The surface this nanobody covers on Paenibacillus holo-ACP synthase is mostly helical: a patch of hydrophobic side chains bordered by charged residues and a short stretch of strand.

Target sequence: MIGVGTDIVNFSHLRAITLVQEDPFIQKTYTPNEIAQAISRPEPFYYYVTRFAGKEAVFKSLAISGEGVSLKEIEILNDAEGRPNVILHGEIAKRVLQSSCAQVKISLSYDTDYAVAFAIAADGRSI

Starting nanobody: EVQLVESGGGLVQAGGSLRLSCVASGISDGLDYMAWYRQPPGNERDWVATIVRSFTLYADSVKGRFTVSRDNAKNTLYLQMNSLEPEDTATYYCWDYKYAIWGQGTLVTVSS

Predicted structure:
Amino acid sequence: MIGVGTDIVNFSHLRAITLVQEDPFIQKTYTPNEIAQAISRPEPFYYYVTRFAGKEAVFKSLAISGEGVSLKEIEILNDAEGRPNVILHGEIAKRVLQSSCAQVKISLSYDTDYAVAFAIAADGRSI
Amino acid sequence: EVQLVESGGGLVQAGGSLRLSCVASGISDGLDYMAWYRQPPGNERDWVATIVRSFTLYADSVKGRFTVSRDNAKNTLYLQMNSLEPEDTATYYCWDYKYAIWGQGTLVTVSS
Repeated sequence: MIGVGTDIVNFSHLRAITLVQEDPFIQKTYTPNEIAQAISRPEPFYYYVTRFAGKEAVFKSLAISGEGVSLKEIEILNDAEGRPNVILHGEIAKRVLQSSCAQVKISLSYDTDYAVAFAIAADGRSI
Repeated sequence: EVQLVESGGGLVQAGGSLRLSCVASGISDGLDYMAWYRQPPGNERDWVATIVRSFTLYADSVKGRFTVSRDNAKNTLYLQMNSLEPEDTATYYCWDYKYAIWGQGTLVTVSS
């Protein structure tokens, strides 16, 4: 295990963000694949905020510099069974390759007012 | 009662720099979710930059020229604007996502 990250986000703090696909926050924070999954849901807002918490948790788990990186480089997609999987891109991916990190695991949950995320960055030996 | 007050606007020649300030009052929990917008004369309000927790986002038209930052001890959001162009002429507004409020704006005029 290399690191652990957690994040909690109050939905009310981001409710003013517009959720249309062309919203600058959405376009700069989420990949096209993430947007496609979000807009297929009845309430994309909760999907976006939960993924925002997830991206923050993943970043914290990596114990790397945040200089010059963006949250779009941390992609979180559901597989066919609805389980979230982490894919790293860009500068974050490069910095992770220079570490012993082999994979990142994530768990996401939310209730009425809060989204919570936990992430574990692991080397190839232990999970 | 929460208020946002922008300042630092003015007239500047193309290629010049300005730093805008947005002072928040009535906020005790930090400036974690803030943005700058601008409204060019006769046009709609356009997004400029957002600061969310430790991350910053920029419109393509200002990336590399503008830098958003904050000082939570002073309850102040900043926009450093470099290499200004006449197309940057607008009234600049700060926006707080948590409280859903705008400031009154500060006018920036960039002369050619």

Numbering is sequential along each chain and follows no antibody scheme. Structures and outcomes alike come from computation, and none is measured in an assay.

At the start, binder Tyr33 in CDR1 lies against target His13 and Leu14. In CDR2, Val52 meets target Phe25 and Phe52, Phe55 meets target Glu56, Phe59 and Leu71, and Leu57 meets target Phe25 and Lys28. Binder Arg53 forms a salt bridge with target Asp7. In CDR3, Trp95, Tyr97 and Lys98 together cover target His13, Ala16 and Ile17. Each trial mutates the running best, initially this design.

Trial 1 combines Phe55Leu, Leu57Arg and Lys98Thr, and predicted affinity decreases sharply. The binder no longer has a reliable placement, so its new contacts are unknown. One possible cost is the positive charge of Arg57 beside target Lys28.

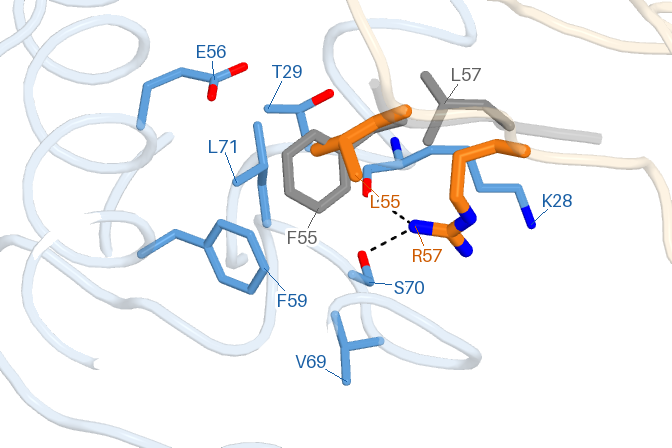
Leu57Arg and Phe55Leu near target Lys28, Glu56, Phe59 and Leu71, with old side chains gray, new ones orange and target residues blue. The close-ups each come from a single predicted structure, whose polar contacts are dashed; the text goes by what most predictions agree on, which may be fewer bonds.

In trial 2, Tyr33Leu, Arg53Tyr and Phe55Gln are predicted to be very damaging. No dependable complex emerges. Tyrosine cannot reproduce the arginine's salt bridge to target Asp7, but two contacting aromatic rings go at the same time, so the blame cannot be divided.

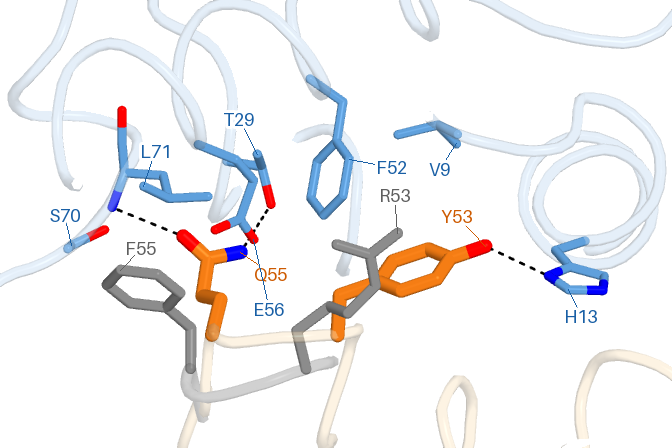
Arg53Tyr and Phe55Gln beside target Val9, Phe52, Glu56 and Leu71.

With Val52Leu, Leu57Asp and Tyr97Ala, the trial 3 variant is predicted to bind much more weakly. Its position on the target is uncertain. Aspartate is probably a poor substitute for leucine against target Phe25, and alanine offers target Ala16 and Ile17 little surface.

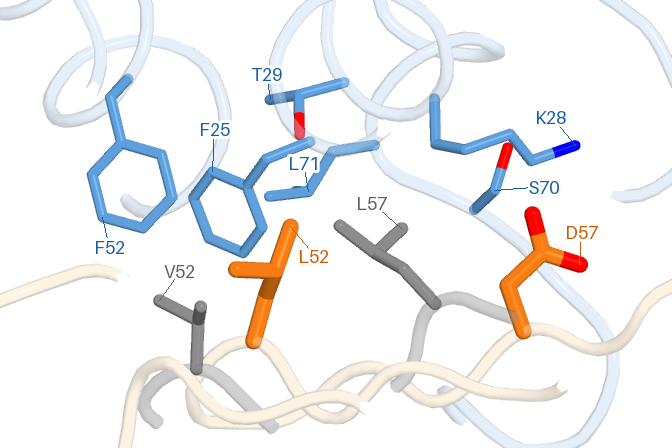
Val52Leu and Leu57Asp with target Phe25, Lys28 and Phe52.

Trial 4 pairs Tyr33Arg with Val52Ile, and predicted affinity decreases. Ile52 keeps the valine's partners and adds target Leu14, but Arg33 only grazes target His13 and Leu14, where the tyrosine sat. Binder Arg53 also ends up near the like-charged target Lys60. Lost ring packing and repulsion may outweigh the added contact.

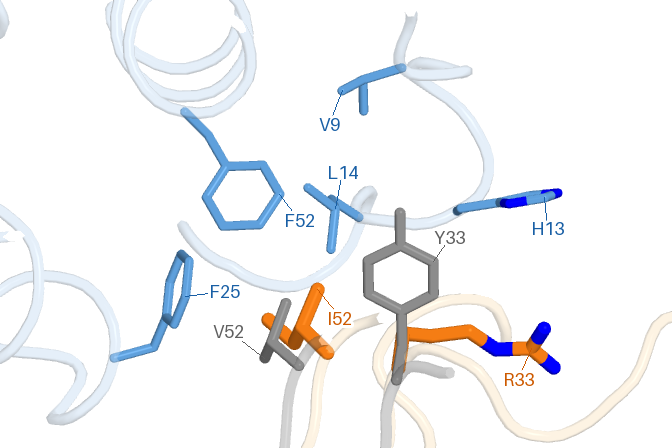
Val52Ile and Tyr33Arg among target His13, Leu14, Phe25 and Phe52.

Leu57Glu, Tyr97Met and Lys98His, in trial 5, are predicted to be very harmful. The original residues touch target Phe25 and Lys28 on one side and His13, Ala16 and Ile17 on the other. Disturbing both regions may be why no clear binding mode remains.

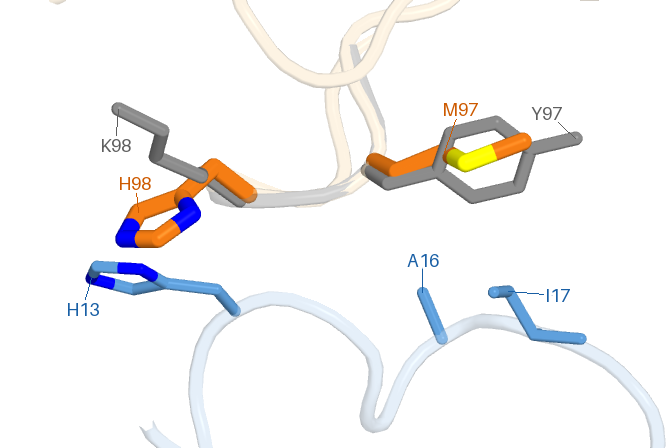
Tyr97Met and Lys98His, laid onto the earlier design's pose, near target His13, Ala16 and Ile17.

Trial 6 introduces Tyr33Val and Tyr97Met, with a large decrease in predicted affinity. The complex cannot be modelled reliably. Both mutations remove rings from the target helix spanning His13 to Ile17, suggesting that it favors broad, flat partners.

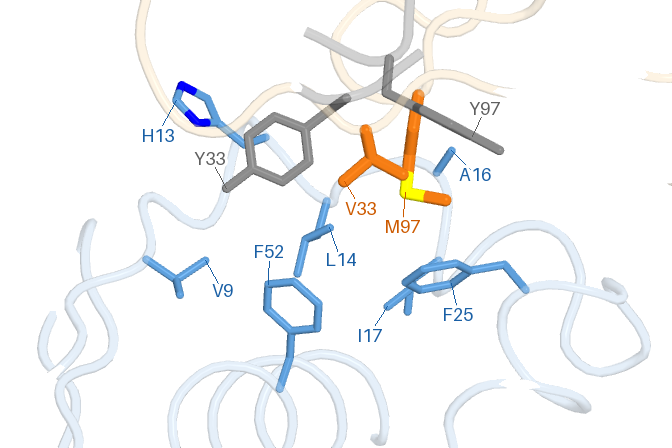
Tyr97Met and Tyr33Val beside target His13, Leu14, Ala16 and Ile17.

The trial 7 variant carries Tyr33Trp, Leu57Tyr and Tyr97Met and is predicted to bind far more weakly. Larger side chains could crowd target Leu14 and Phe25, although no trustworthy structure shows this, and Tyr97Met is again present.

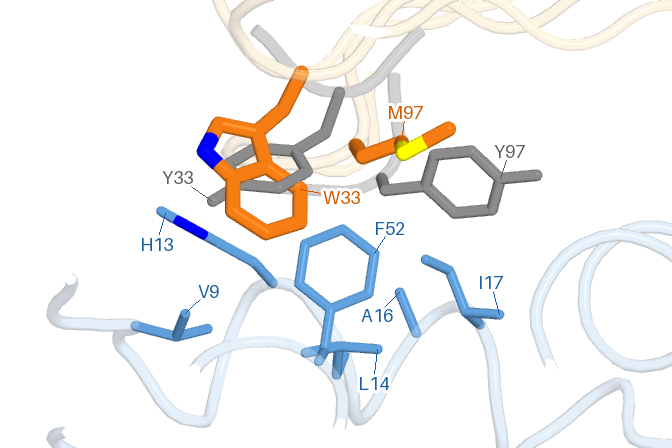
Tyr33Trp and Tyr97Met with target His13, Leu14, Ile17 and Phe52.

In trial 8, Arg53Gln and Leu57Arg are predicted to be severely damaging. The binder's placement is unresolved. Glutamine lacks the charge that paired with target Asp7, while the new arginine replaces a hydrophobic partner of target Phe25.

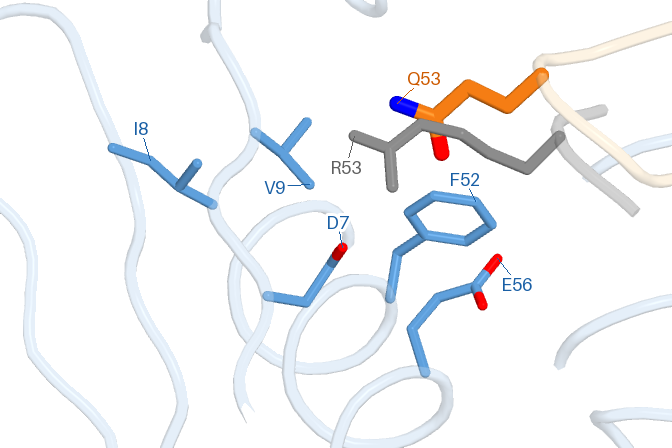
Arg53Gln near target Asp7, Ile8 and Glu56.

Trial 9 tests Arg53Leu with Leu57Ile, and predicted affinity again decreases steeply. New contacts cannot be assigned. Leucine can make neither the salt bridge to target Asp7 nor the arginine's hydrogen bond to the backbone of target Ile8. That seems the likelier cost, though isoleucine's different branching may contribute.

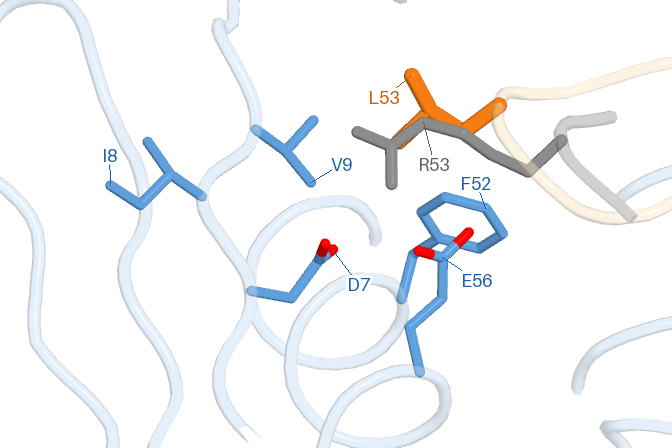
Arg53Leu beside target Asp7, Ile8 and Phe52.

Phe55Ser and Tyr97Ala, in trial 10, are predicted to be harmful. The binder stays docked, but the shorter side chains cover less. Ser55 keeps target Leu71 while losing Glu56 and Phe59, and Ala97 keeps target Ile17 while losing Ala16. Thinner packing plausibly explains the decline.

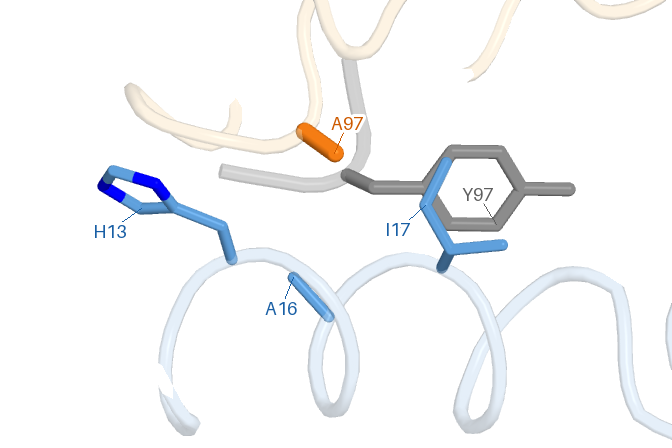
Tyr97Ala with target His13, Ala16 and Ile17.

With Leu57Ser and Tyr97Gln, the trial 11 variant is predicted to bind much more weakly. It has no well-defined orientation. Both replacements are polar and presumably ill suited to the nonpolar surfaces of target Phe25, Ala16 and Ile17.

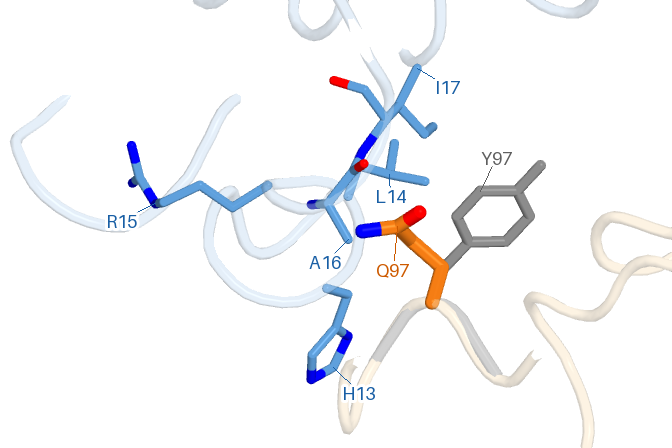
Tyr97Gln, superposed on the earlier design's pose, along target His13 to Ile17.

Trial 12 combines Tyr33Lys and Phe55Trp, which are predicted to be highly damaging. A flexible cation replaces the ring against target His13 and Leu14, and a bulkier ring replaces the one beside target Leu71. Either could fit poorly, but the modelled complex is too uncertain to say.

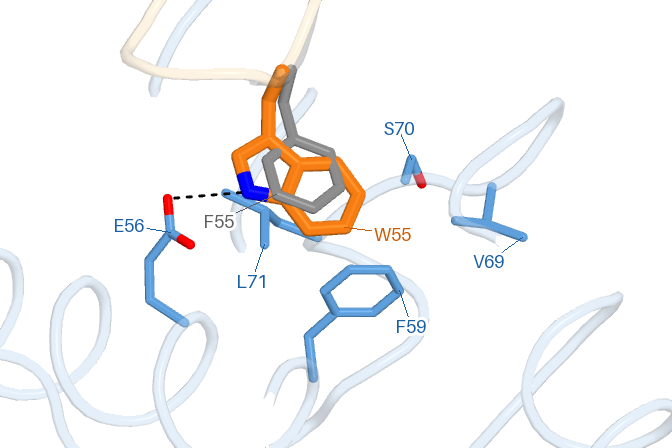
Phe55Trp near target Glu56, Phe59 and Leu71.

In trial 13, Leu57Ser and Trp95Leu decrease predicted affinity. Ser57 loses target Phe25 and only brushes Lys28, while Leu95 makes no lasting contact where tryptophan reached target Ala16. Both side chains appear too small to maintain the packing.

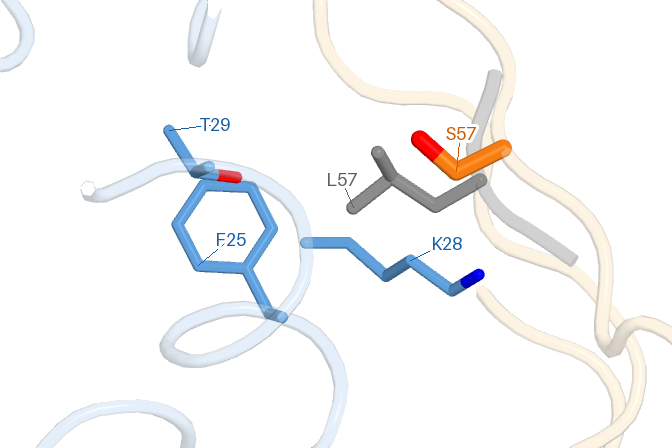
Leu57Ser beside target Phe25, Lys28 and Thr29.

Trial 14 introduces Asp29Glu, Tyr33Phe and Val52Ala, and predicted affinity increases. Phe33 retains target His13 and Leu14 and also reaches target Val9 and Phe52. Binder Ala52 keeps only target Phe52, binder Tyr97 gains target Leu14, and position 29 stays out of contact. Removing a hydroxyl and trimming the valine may let the ring settle into the hydrophobic patch, although neither effect is isolated. All three mutations are carried forward.

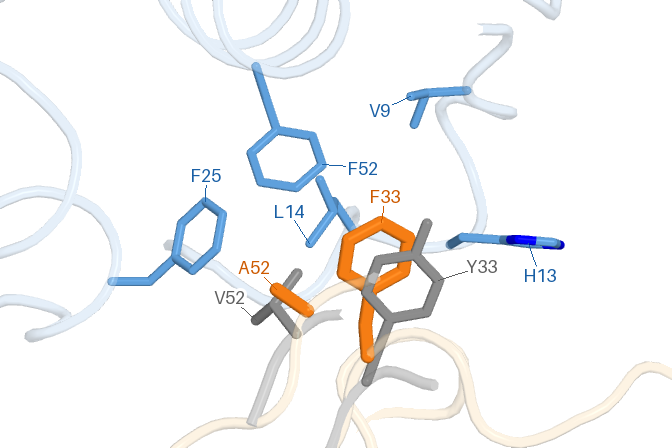
Tyr33Phe and Val52Ala among target Val9, His13, Leu14, Phe25 and Phe52.

With Gly30Pro and Asp32Leu, the trial 15 variant is predicted to bind much more tightly. Neither position held a steady contact before. Now Leu32 and binder Glu29 rest against target His13, and Pro30 touches it lightly. Binder Phe33 trades target Val9 for Phe25, and binder Arg53 trades its contact with target Phe52 for a salt bridge to Glu56. A backbone hydrogen bond between binder Ser54 and target Glu56 is lost. Proline may stiffen CDR1 while leucine supplies a nonpolar surface for the histidine ring. This becomes the running best.

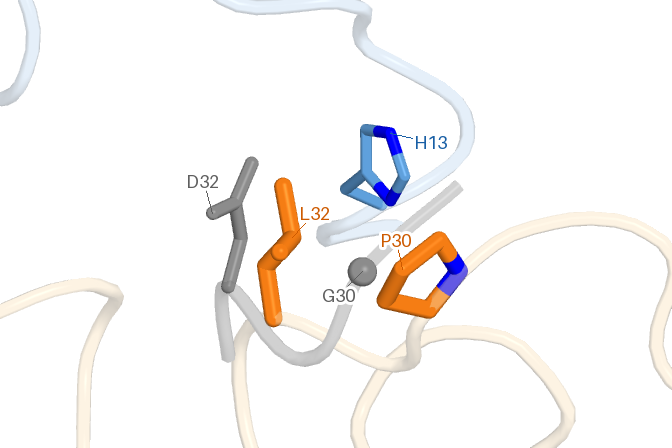
Asp32Leu and Gly30Pro next to target His13.

Phe55Ile and Leu57Gly, in trial 16, are predicted to be damaging. Ile55 only skims target Glu56 and Leu71, and glycine abandons target Phe25 and Lys28 entirely. Binder Glu29 also loses target His13. The missing leucine side chain is a plausible cause, though it is not tested alone.

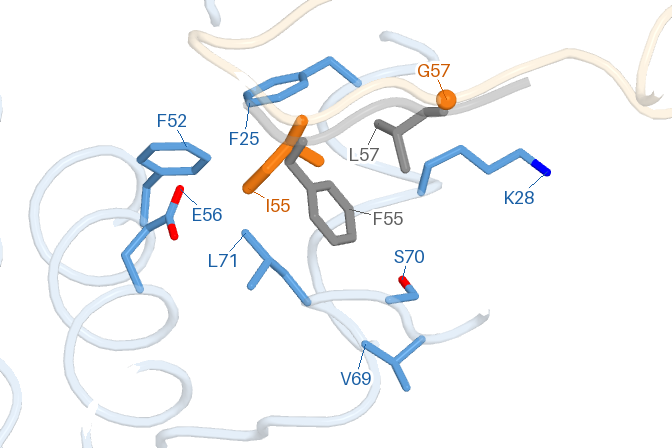
Phe55Ile and Leu57Gly with target Phe25, Lys28, Glu56 and Leu71.

Trial 17 pairs Tyr58Phe with Tyr97Phe, and predicted affinity decreases greatly. Binder position 58 has marginal contact with target Lys28 either way. In the running best, however, Tyr97 lies among target Leu14, Ala16, Ile17, Asp23 and Phe25 and hydrogen-bonds to Asp23. Phe97 keeps the backbone hydrogen bonds to target Arg15 and Ala16 but loses Asp23 and the packing against Ala16. Binder Phe33 also loses target Phe25. These changes point to the Tyr97 hydroxyl without excluding a role for Tyr58.

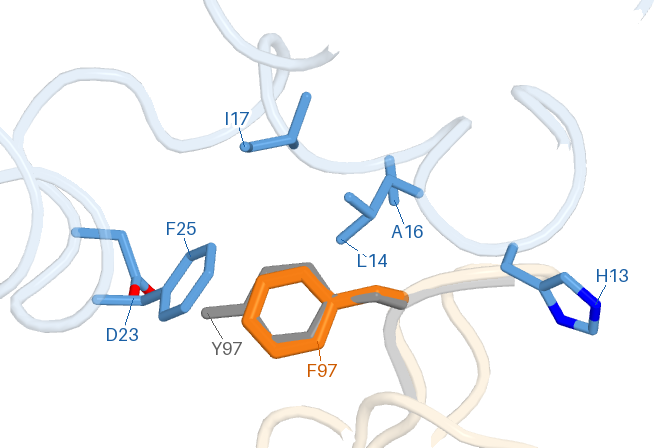
Tyr97Phe among target Leu14, Ala16, Ile17, Asp23 and Phe25.

In trial 18, Thr50Glu and Tyr58Ile are predicted to be very harmful. Glu50 keeps the threonine's contact with target Phe25 but brings a negative charge close to target Asp23, which probably repels it. Ile58 grazes target Lys28 as the tyrosine did, so the contacts would not explain any cost there.

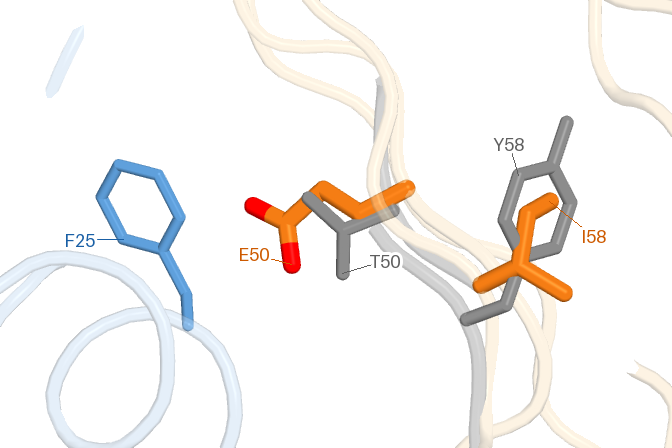
Thr50Glu and Tyr58Ile with target Phe25.

Trial 19 combines Ser54Arg and Phe55Ile, which together are predicted to be advantageous. Where serine had no stable contact, Arg54 forms a salt bridge with target Glu56. Ile55 keeps target Leu71 and adds target Phe52, while binder Asp60 loses its salt bridge to target Lys28. Phe55Ile also appears in trial 16, so the contrast suggests that retaining Leu57, adding Arg54, or both make the difference. Both mutations are kept.

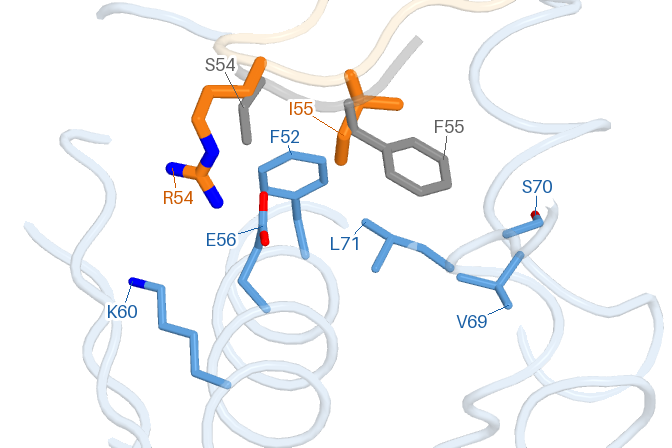
Phe55Ile and Ser54Arg near target Phe52, Glu56, Lys60 and Leu71.

The best design overall is the trial 19 variant, carrying Asp29Glu, Gly30Pro, Asp32Leu, Tyr33Phe, Val52Ala, Ser54Arg and Phe55Ile. It is predicted to bind much more tightly than the start, with a confidently modelled interface.

Final sequence: EVQLVESGGGLVQAGGSLRLSCVASGISEPLLFMAWYRQPPGNERDWVATIARRITLYADSVKGRFTVSRDNAKNTLYLQMNSLEPEDTATYYCWDYKYAIWGQGTLVTVSS

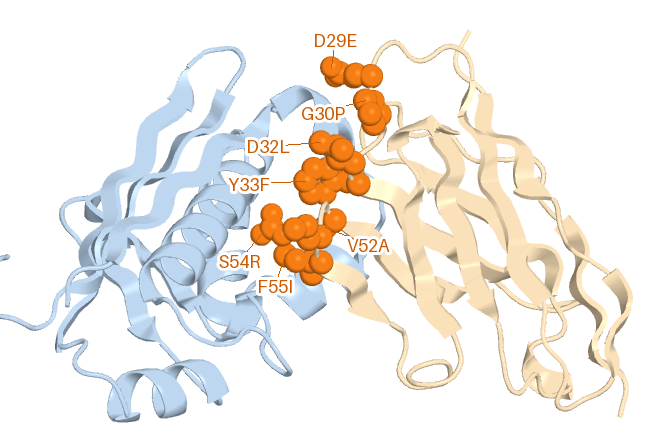
The whole final complex, with the target pale blue, the binder pale orange and side chains that differ from the start as orange spheres.

The predictions favor a binder that covers this target's hydrophobic patch and complements the acidic residues around it, although every preference is inferred from mutations made in groups. On the patch, they favor binder Phe33 with a small Ala52 against target Phe52, Leu57 against target Phe25 and Lys28, and a hydrophobic residue at position 55 against target Leu71. Around target His13, they favor Leu32 together with Pro30. In CDR3, they favor the bulk of Trp95 over target Ala16 and Val20, and Tyr97, whose ring packs while its hydroxyl reaches target Asp23. Arginines at binder positions 53 and 54 suit target Asp7 and Glu56.

The predictions disfavor designs that replace binder Arg53, Leu57 or Tyr97, even when the change is as mild as Leu57Ile or Tyr97Phe. They also disfavor those with a charged, aliphatic or oversized residue at binder position 33, or an acid at position 50 beside target Asp23. Binder Tyr58 is safest left in place, since both variants that change it are predicted to bind far more weakly.